The target was the ribonuclease VapC from Pseudomonadota.

Target sequence: MIILDTNVVSELMKAEPDEQVIAWLGQQPVASLFTTTITQAEIFYGLSLLPEGRRKQALLEAANLMFIEDLADRILSFDASAAMSYSDILGERRRAGKTMSQFNAQIAAIAQSRGAKLATRNVKDFIDSGIDIVDPWRR

Starting nanobody (VHH), numbered sequentially along the chain: QLQLVESGGGLVQAGGSLRLSCTASGSFSRMGWFRQGPGKEREFVAYIYWNSGRTYYADSVKGRFTISRDNAKNTLYLQMNSLKSEDTAVYYCAAARFGSVDEYAVWGKGTRVTVSS

This is the structural model for those sequences.
């Protein structure tokens, strides 16, 4: 199980995504790819801030297809199991002398509660949180 | 590099049935079947969204062909029933990458289906 963070999902929605990210994705089993409701919220909120026009409508179409079809039944919620992992995640970061945003802590907690890897470009935001991290841009 | 491998093509009498298979590795948004008849342009046959299972068919094959997949084997199927001579073509498997709206990035080499009278 690999959870795609917001920056990975955003990259995949581009007309010409980074070739290393596409190659990395192509090596993963389709059944292993997941995201979170936190990422879903971030993507659609970010799109809501765009000026009305063809660009916004095209991106909304891509996002809807991504979350409705590509990620169907693969969007993980911050549930009770993840809530129990949340304090452990923040504790690991605090012991390393680091802070973590509430959104990143929720994503990390979902990953820990499922025994999942997290795919992200922002490795520093998640390092020393007690979860396995993959950077699709560097492999 | 990931590739798609079709199989199951052959010679069949009109009214008969065939099942095509396409094995893939890696992740894809949707997979589909296309066909190219002798001297004709390649045409759409059917597709399936891999995770949702939602399907779409060309009008010419609706009710006769069924697209399906096996997630465990990463394999796409096309069940072709009530075959007609106009179904004679090379059938291609294609996959659209995760996040792509409008295009298929990976194509198989095709499998030939010949429907005889």
């Amino acid at each position: 199980m690999i959870i795609l963070d917001t920056n990975v999902v955003s990259e995949l929605m581009k007309a010409e995504p980074d070739e290393q990210v596409i190659a990395w994705l192509g090596q993963q089993p389709v059944a292993s790819l997941f995201t979170t409701t936190i990422t879903q919220a971030e993507i659609f909120y970010g799109l809501s801030l765009l000026p009305e026009g063809r660009r916004k409508q095209a991106l909304l179409e891509a996002a809807n297809l991504m979350f409705i079809e590509d990620l169907a039944d693969r969007i993980l919620s911050f549930d009770a199991s993840a809530a129990m992992s949340y304090s452990d995640i923040l504790g690991e970061r605090r012991r390393a002398g680091k802070t973590m945003s509430q959104f990143n802590a929720q994503i990390a907690a979902i990953a820990q509660s499922r025994g999942a890897k997290l795919a992200t470009r922002n490795v520093k935001d998640f390092i020393d949180s007690g979860i396995d991290i993959v950077d699709p841009w560097r492999r | 590099q990931l590739q798609l491998v079709e199989s199951g093509g052959g010679l069949v009498q009109a009214g008969g049935s065939l099942r095509l298979s396409c094995t893939a590795s890696g992740s894809f948004s949707r997979m589909g079947w296309f066909r190219q008849g002798p001297g004709k342009e390649r045409e759409f046959v059917a597709y399936i969204y891999w995770n949702s299972g939602r399907t779409y068919y060309a009008d010419s094959v609706k009710g006769r062909f069924t697209i399906s997949r096996d997630n465990a084997k990463n394999t796409l199927y096309l069940q072709m029933n009530s075959l007609k001579s106009e179904d004679t073509a090379v059938y291609y498997c294609a996959a659209a990458r995760f996040g792509s709206v409008d295009e298929y990035a990976v194509w198989g080499k095709g499998t030939r289906v010949t429907v005889s009278s």

None of these binders was made or assayed; all structures and binding effects are predictions.

Round 1 made the edit F28K in the starting nanobody, and it was computed to be unfavorable. The binder's Phe28 had only grazed target Val30, and lysine found no lasting partner. Binder Ser27 traded its contact with target Val30 for Leu25, while binder Asn51 gained a hydrogen bond to the backbone of target Ala72. The phenylalanine may have helped position its own loop. The starting sequence remained the working design.

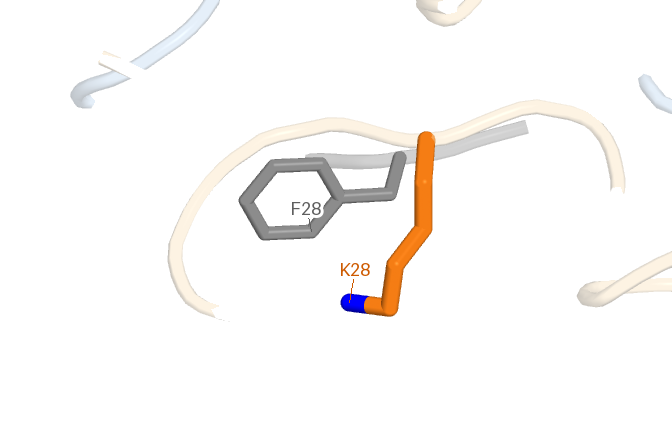
The F28K site, with the old side chain in gray and the new in orange; target residues, blue in close-ups, are too distant to appear here. The close-ups each come from a single predicted structure, whose polar contacts are dashed; the text follows the consensus of the predictions, so the two can differ.

In round 2, G99K was computed to be strongly unfavorable. Binder Gly99 had hydrogen-bonded through its backbone to target Asp70, and with lysine there the nanobody could not be placed reliably. Such a close backbone approach may depend on glycine's small size or flexibility. The edit was dropped.

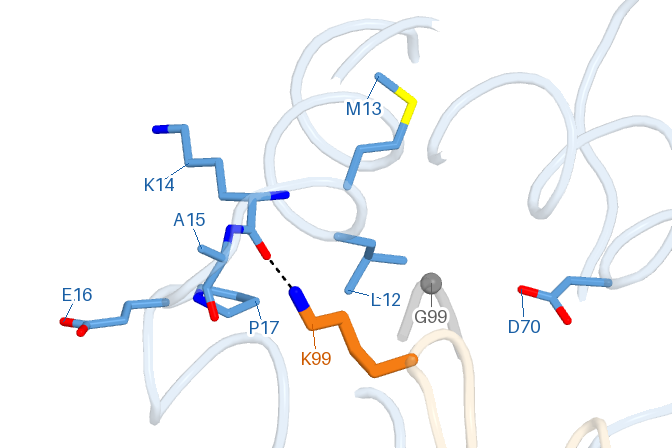
G99K, shown with target residues Leu12 through Pro17 and Asp70.

Round 3 tried F98E, also computed to be strongly unfavorable. Binder Phe98 had rested against the target's Leu25, Leu33, Met66, Asp70 and Leu71, a mostly hydrophobic patch. Glutamate gave no dependable binding arrangement, plausibly because burying a negative charge among these side chains, next to an aspartate, is costly. Phe98 stayed.

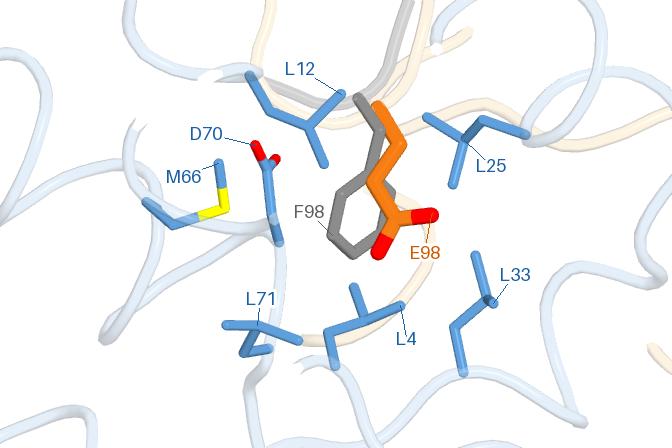
F98E laid onto the working design's pose, among target residues including Leu25, Leu33, Met66, Asp70 and Leu71.

The edit in round 4, S29R, was computed to be highly unfavorable. Binder Ser29 had made a hydrogen bond to target Asp70. Arginine could in principle pair with that carboxylate, yet no convincing complex emerged. A site within reach of a short hydroxyl may have had no room for so long a side chain, whatever its charge. Serine was retained.

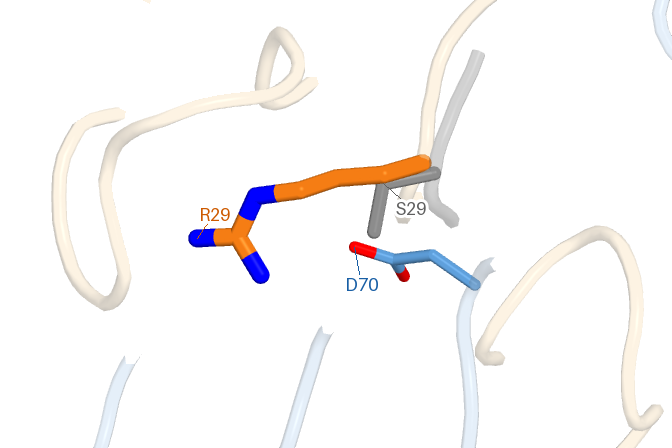
S29R beside target Asp70.

Round 5 brought F98S, which was computed to be strongly unfavorable. The nanobody adopted a different pose, in which Ser98 merely brushed target Lys14 and Ala15, and the ring's contacts with the hydrophobic patch were gone. This suggested that a small polar residue could not anchor the loop there. The edit was discarded.

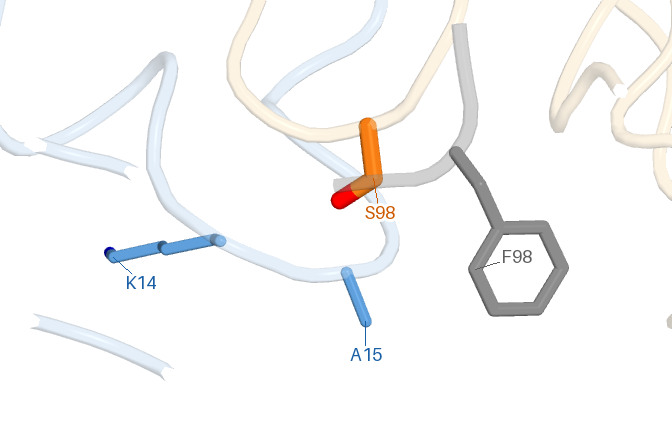
F98S with the old binder laid onto the new pose, near target Lys14 and Ala15.

F98N, in round 6, was likewise computed to be unfavorable by a wide margin. The contacts of binder Phe98 gave way to a complex with no well-defined placement. Asparagine is neutral, so charge alone could not account for the losses at this position; the missing nonpolar surface was a likelier common cause. The working design was unchanged.

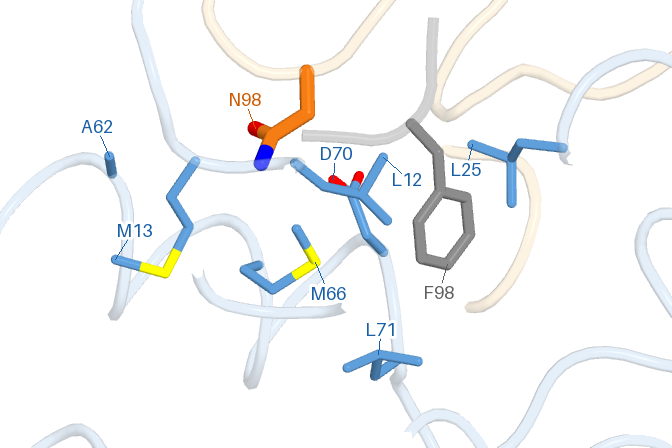
F98N laid onto the working design's pose, with target residues including Leu12, Leu25, Met66 and Leu71.

In round 7, V101Y was computed to be roughly neutral. Like the valine before it, binder Tyr101 lay against target Ala62 and Leu65, and it added a hydrogen bond to the backbone of target Met66. Elsewhere, binder Ser29 lost its hydrogen bond to target Asp70, and binder Phe98 lost contact with target Leu71. The gain and losses may have cancelled, and valine was kept.

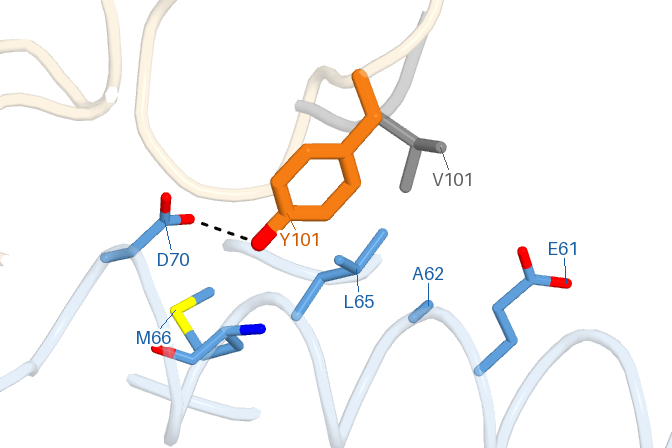
V101Y alongside target Glu61, Ala62, Leu65, Met66 and Asp70.

Round 8 introduced G26D, computed to be strongly unfavorable. The binder's Gly26 had only skimmed the target's own Gly26, Gln28 and Val30, yet aspartate left the nanobody without a reliable position. Such light contacts did not explain so large an effect. The edit was set aside.

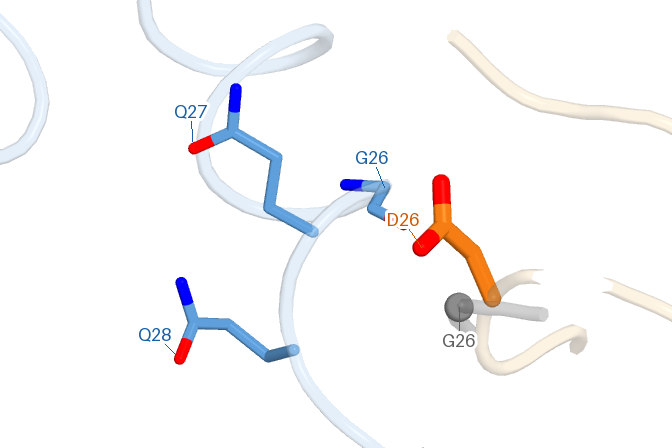
G26D laid onto the working design's pose, opposite target Gly26, Gln27 and Gln28.

For round 9, R97V was computed to be unfavorable. Binder Arg97 had hydrogen-bonded to the backbone of target Leu12 and Lys14 while leaning on Pro17 and Ile22. Valine made only glancing contact with target Ile22 and Gly26, and the backbone bond from binder Gly99 to target Asp70 also disappeared. Arginine's long aliphatic stem and hydrogen-bonding tip apparently suited this site better than a short, nonpolar branch. Arg97 remained.

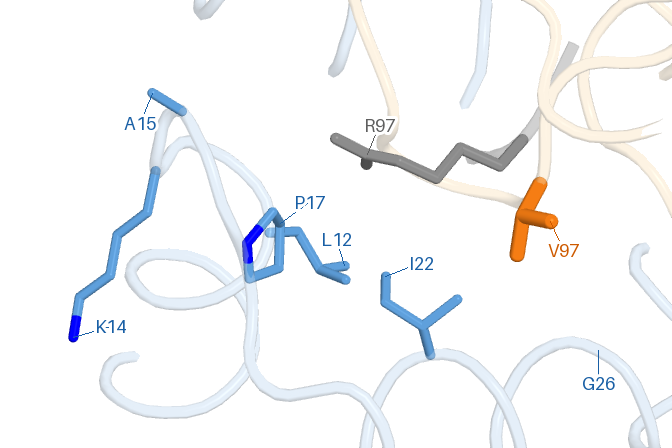
R97V with target Leu12, Lys14, Ala15, Pro17, Ile22 and Gly26.

S52G followed in round 10 and was computed to be highly unfavorable. Binder Ser52 had sat against target Glu69 and hydrogen-bonded to it. Glycine has no hydroxyl to offer and can loosen a loop, and either effect might explain why no trustworthy complex was predicted. Serine stayed in place.

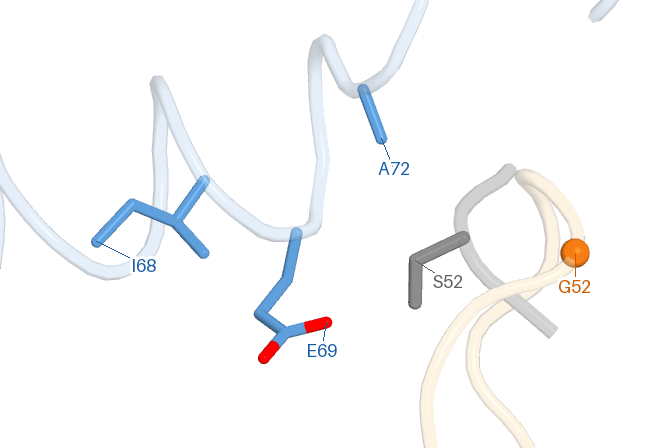
S52G laid onto the working design's pose, near target Ile68, Glu69 and Ala72.

Round 11 tested F98K, and the change was computed to be strongly unfavorable. Where the binder's phenylalanine had nestled among the target's leucines and Met66, lysine supported no settled pose, even with target Glu69 and Asp70 nearby. Its flexible, charged chain was presumably a poor substitute for a flat hydrophobic ring. The edit was not kept.

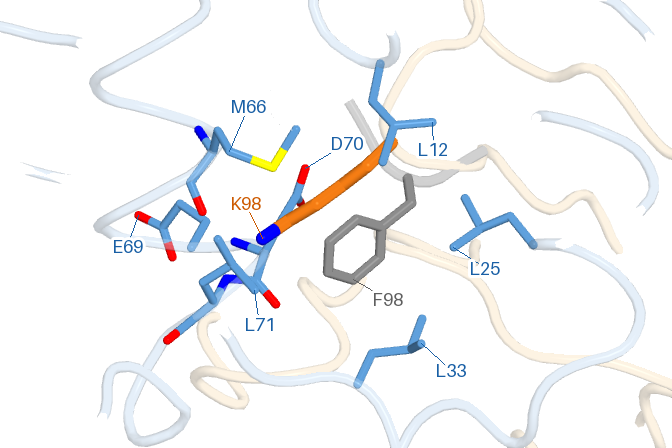
F98K laid onto the working design's pose, with target residues including Leu25, Met66, Glu69 and Asp70.

In round 12, G26K was computed to be highly unfavorable. The faint contacts of binder Gly26 again gave little explanation for the loss of a reliable placement. Since both charges had now fared badly, the loop may have needed the compactness of glycine, or backbone angles that other residues adopt less easily. Glycine was retained.

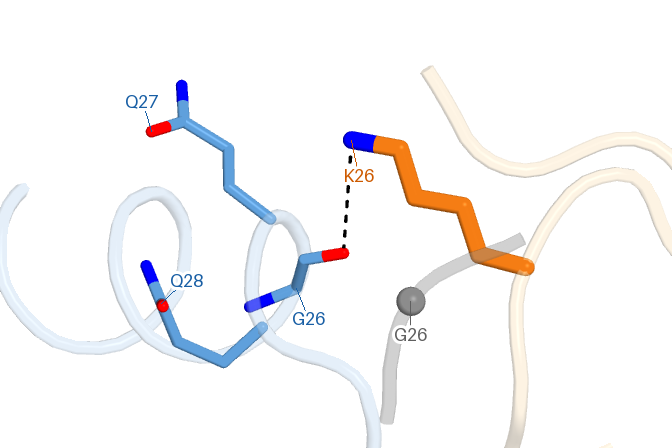
G26K facing target Gly26, Gln27 and Gln28.

Round 13's edit, F98T, was computed to be unfavorable, though less severely than the earlier replacements there. The pose shifted, and of the ring's former partners binder Thr98 kept only target Met66. Threonine's methyl group may have preserved a little of the hydrophobic fit that serine, asparagine and the charged residues could not supply. The working design kept phenylalanine.

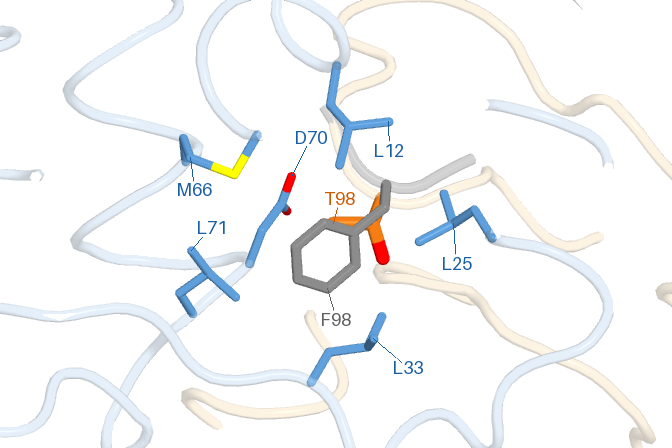
F98T among target Leu12, Leu25, Leu33, Met66, Asp70 and Leu71.

With S52N, round 14 was computed to be strongly unfavorable. Asparagine can donate hydrogen bonds, but putting it in place of the serine that engaged target Glu69 left the binding mode unresolved. Taken with the glycine result, this suggested that the binder needed both a hydrogen-bonding group and a short reach here. The edit was dropped.

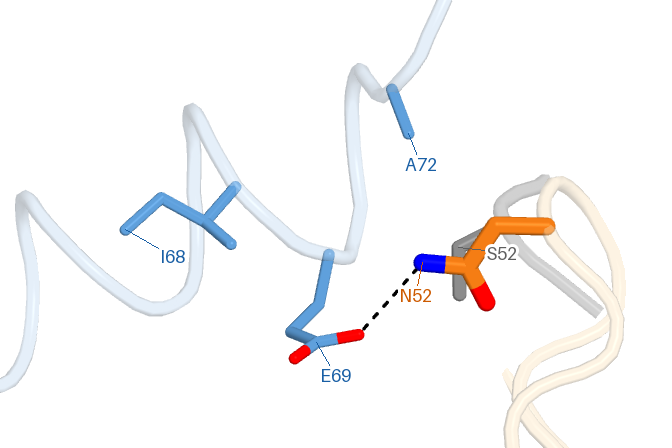
S52N next to target Ile68, Glu69 and Ala72.

Round 15 tried W50Y, which was computed to be favorable. Binder Trp50 had rested on target Val30, and tyrosine kept that contact while also reaching Ala31. Elsewhere, binder Tyr56 gained a hydrogen bond to target Glu69. The smaller aromatic ring may have fitted these short nonpolar side chains more snugly and let nearby binder residues settle. W50Y entered the working design.

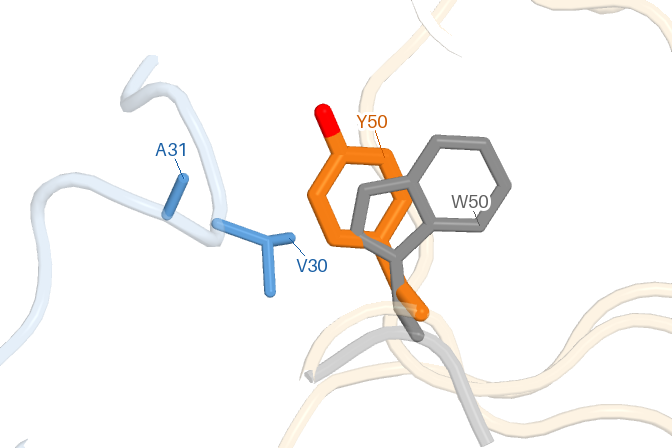
W50Y beside target Val30 and Ala31.

In round 16, R54W was added to this new working design and was computed to be strongly unfavorable. Binder Arg54 had lain against target Glu69 and formed a salt bridge with it, whereas tryptophan yielded no credible placement. Either the lost positive charge or the rigid bulk of the ring could have been responsible. Arginine was kept.

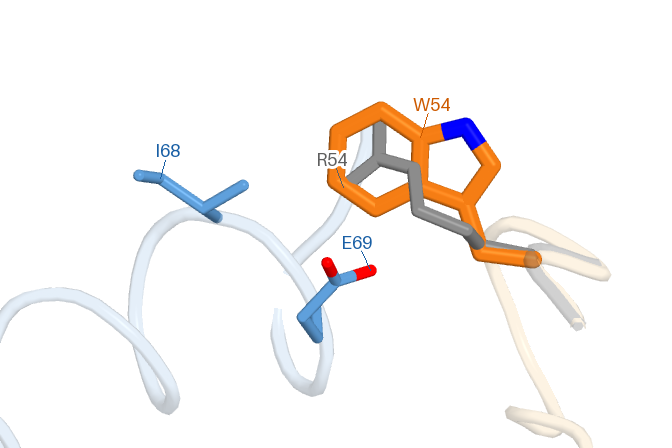
R54W laid onto the working design's pose, near target Ile68 and Glu69.

Round 17 introduced A105Y, and it was computed to be favorable. Binder Ala105 had made no persistent target contact, and tyrosine only brushed target Ile22 and Gly26. Elsewhere, binder Ser27 gained a hydrogen bond to the backbone of target Val30, and binder Tyr49 and Asn51 came to rest against target Asp70 and Ala72, respectively. Asn51 gave up its hydrogen bond and packing with target Arg74, and binder Tyr56 lost its bond to target Glu69. The ring's own light contacts hardly explained the gain, which may have come from a small readjustment across the interface. A105Y was carried forward.

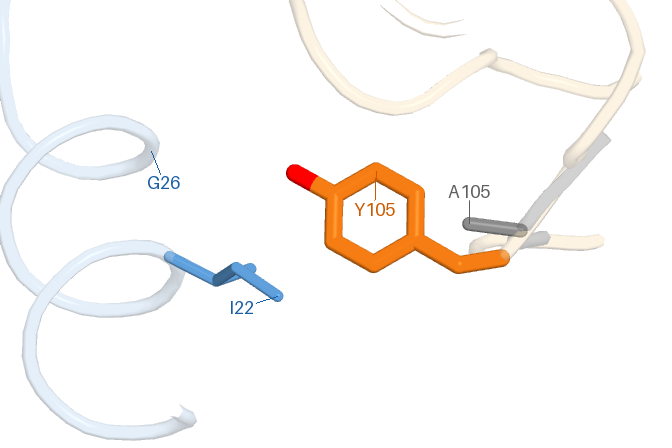
A105Y with target Ile22 and Gly26.

The best design overall was W50Y+A105Y, which was computed to be far more favorable than the start and had a confidently predicted interface.

Final sequence: QLQLVESGGGLVQAGGSLRLSCTASGSFSRMGWFRQGPGKEREFVAYIYYNSGRTYYADSVKGRFTISRDNAKNTLYLQMNSLKSEDTAVYYCAAARFGSVDEYYVWGKGTRVTVSS

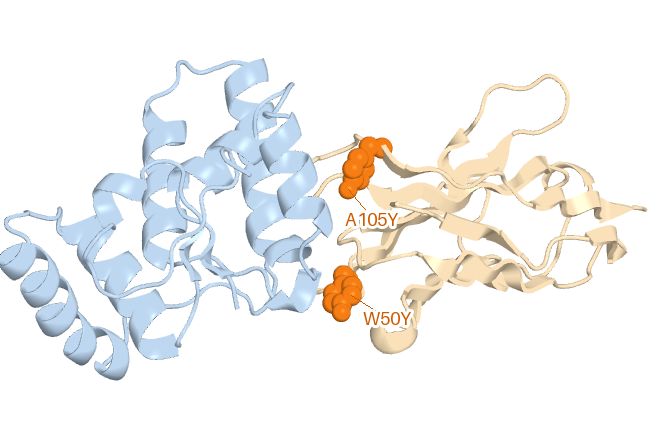
The whole final complex, with the target in pale blue, the binder in pale orange and the side chains from W50Y+A105Y as orange spheres.

Against this target, the predictions favored a hydrophobic anchor supported by closely fitted polar contacts. The anchor was binder Phe98, which in the final complex lay against target Leu12, Leu25, Leu33, Asp70 and Leu71. The polar contacts centered on the target's acidic pair: Glu69 was met by the binder's short Ser52 and by Arg54, and Asp70 by Ser29, Asn51 and the backbone of Gly99, with binder Tyr49 touching both. Around this core, the predictions favored tyrosine at binder position 50 over target Val30 and Ala31, a long arginine at 97 along target Pro17 and Ile22, and tyrosine at the peripheral position 105. Arg54 and Arg97 held only packing contacts in the final complex, so their value may lie partly in shape. Valine and tyrosine served about equally at binder position 101, against target Ala62 and Leu65.

The predictions disfavored polar or charged replacements for the binder's Phe98, charged residues in place of Gly26, and lysine at 28 or 99. They also went against arginine at 29, glycine or asparagine at 52, tryptophan at 54 and valine at 97. Although the site offered acidic partners, every edit that added a positive charge was predicted to weaken binding, while both predicted gains came from tyrosines placed around an intact core.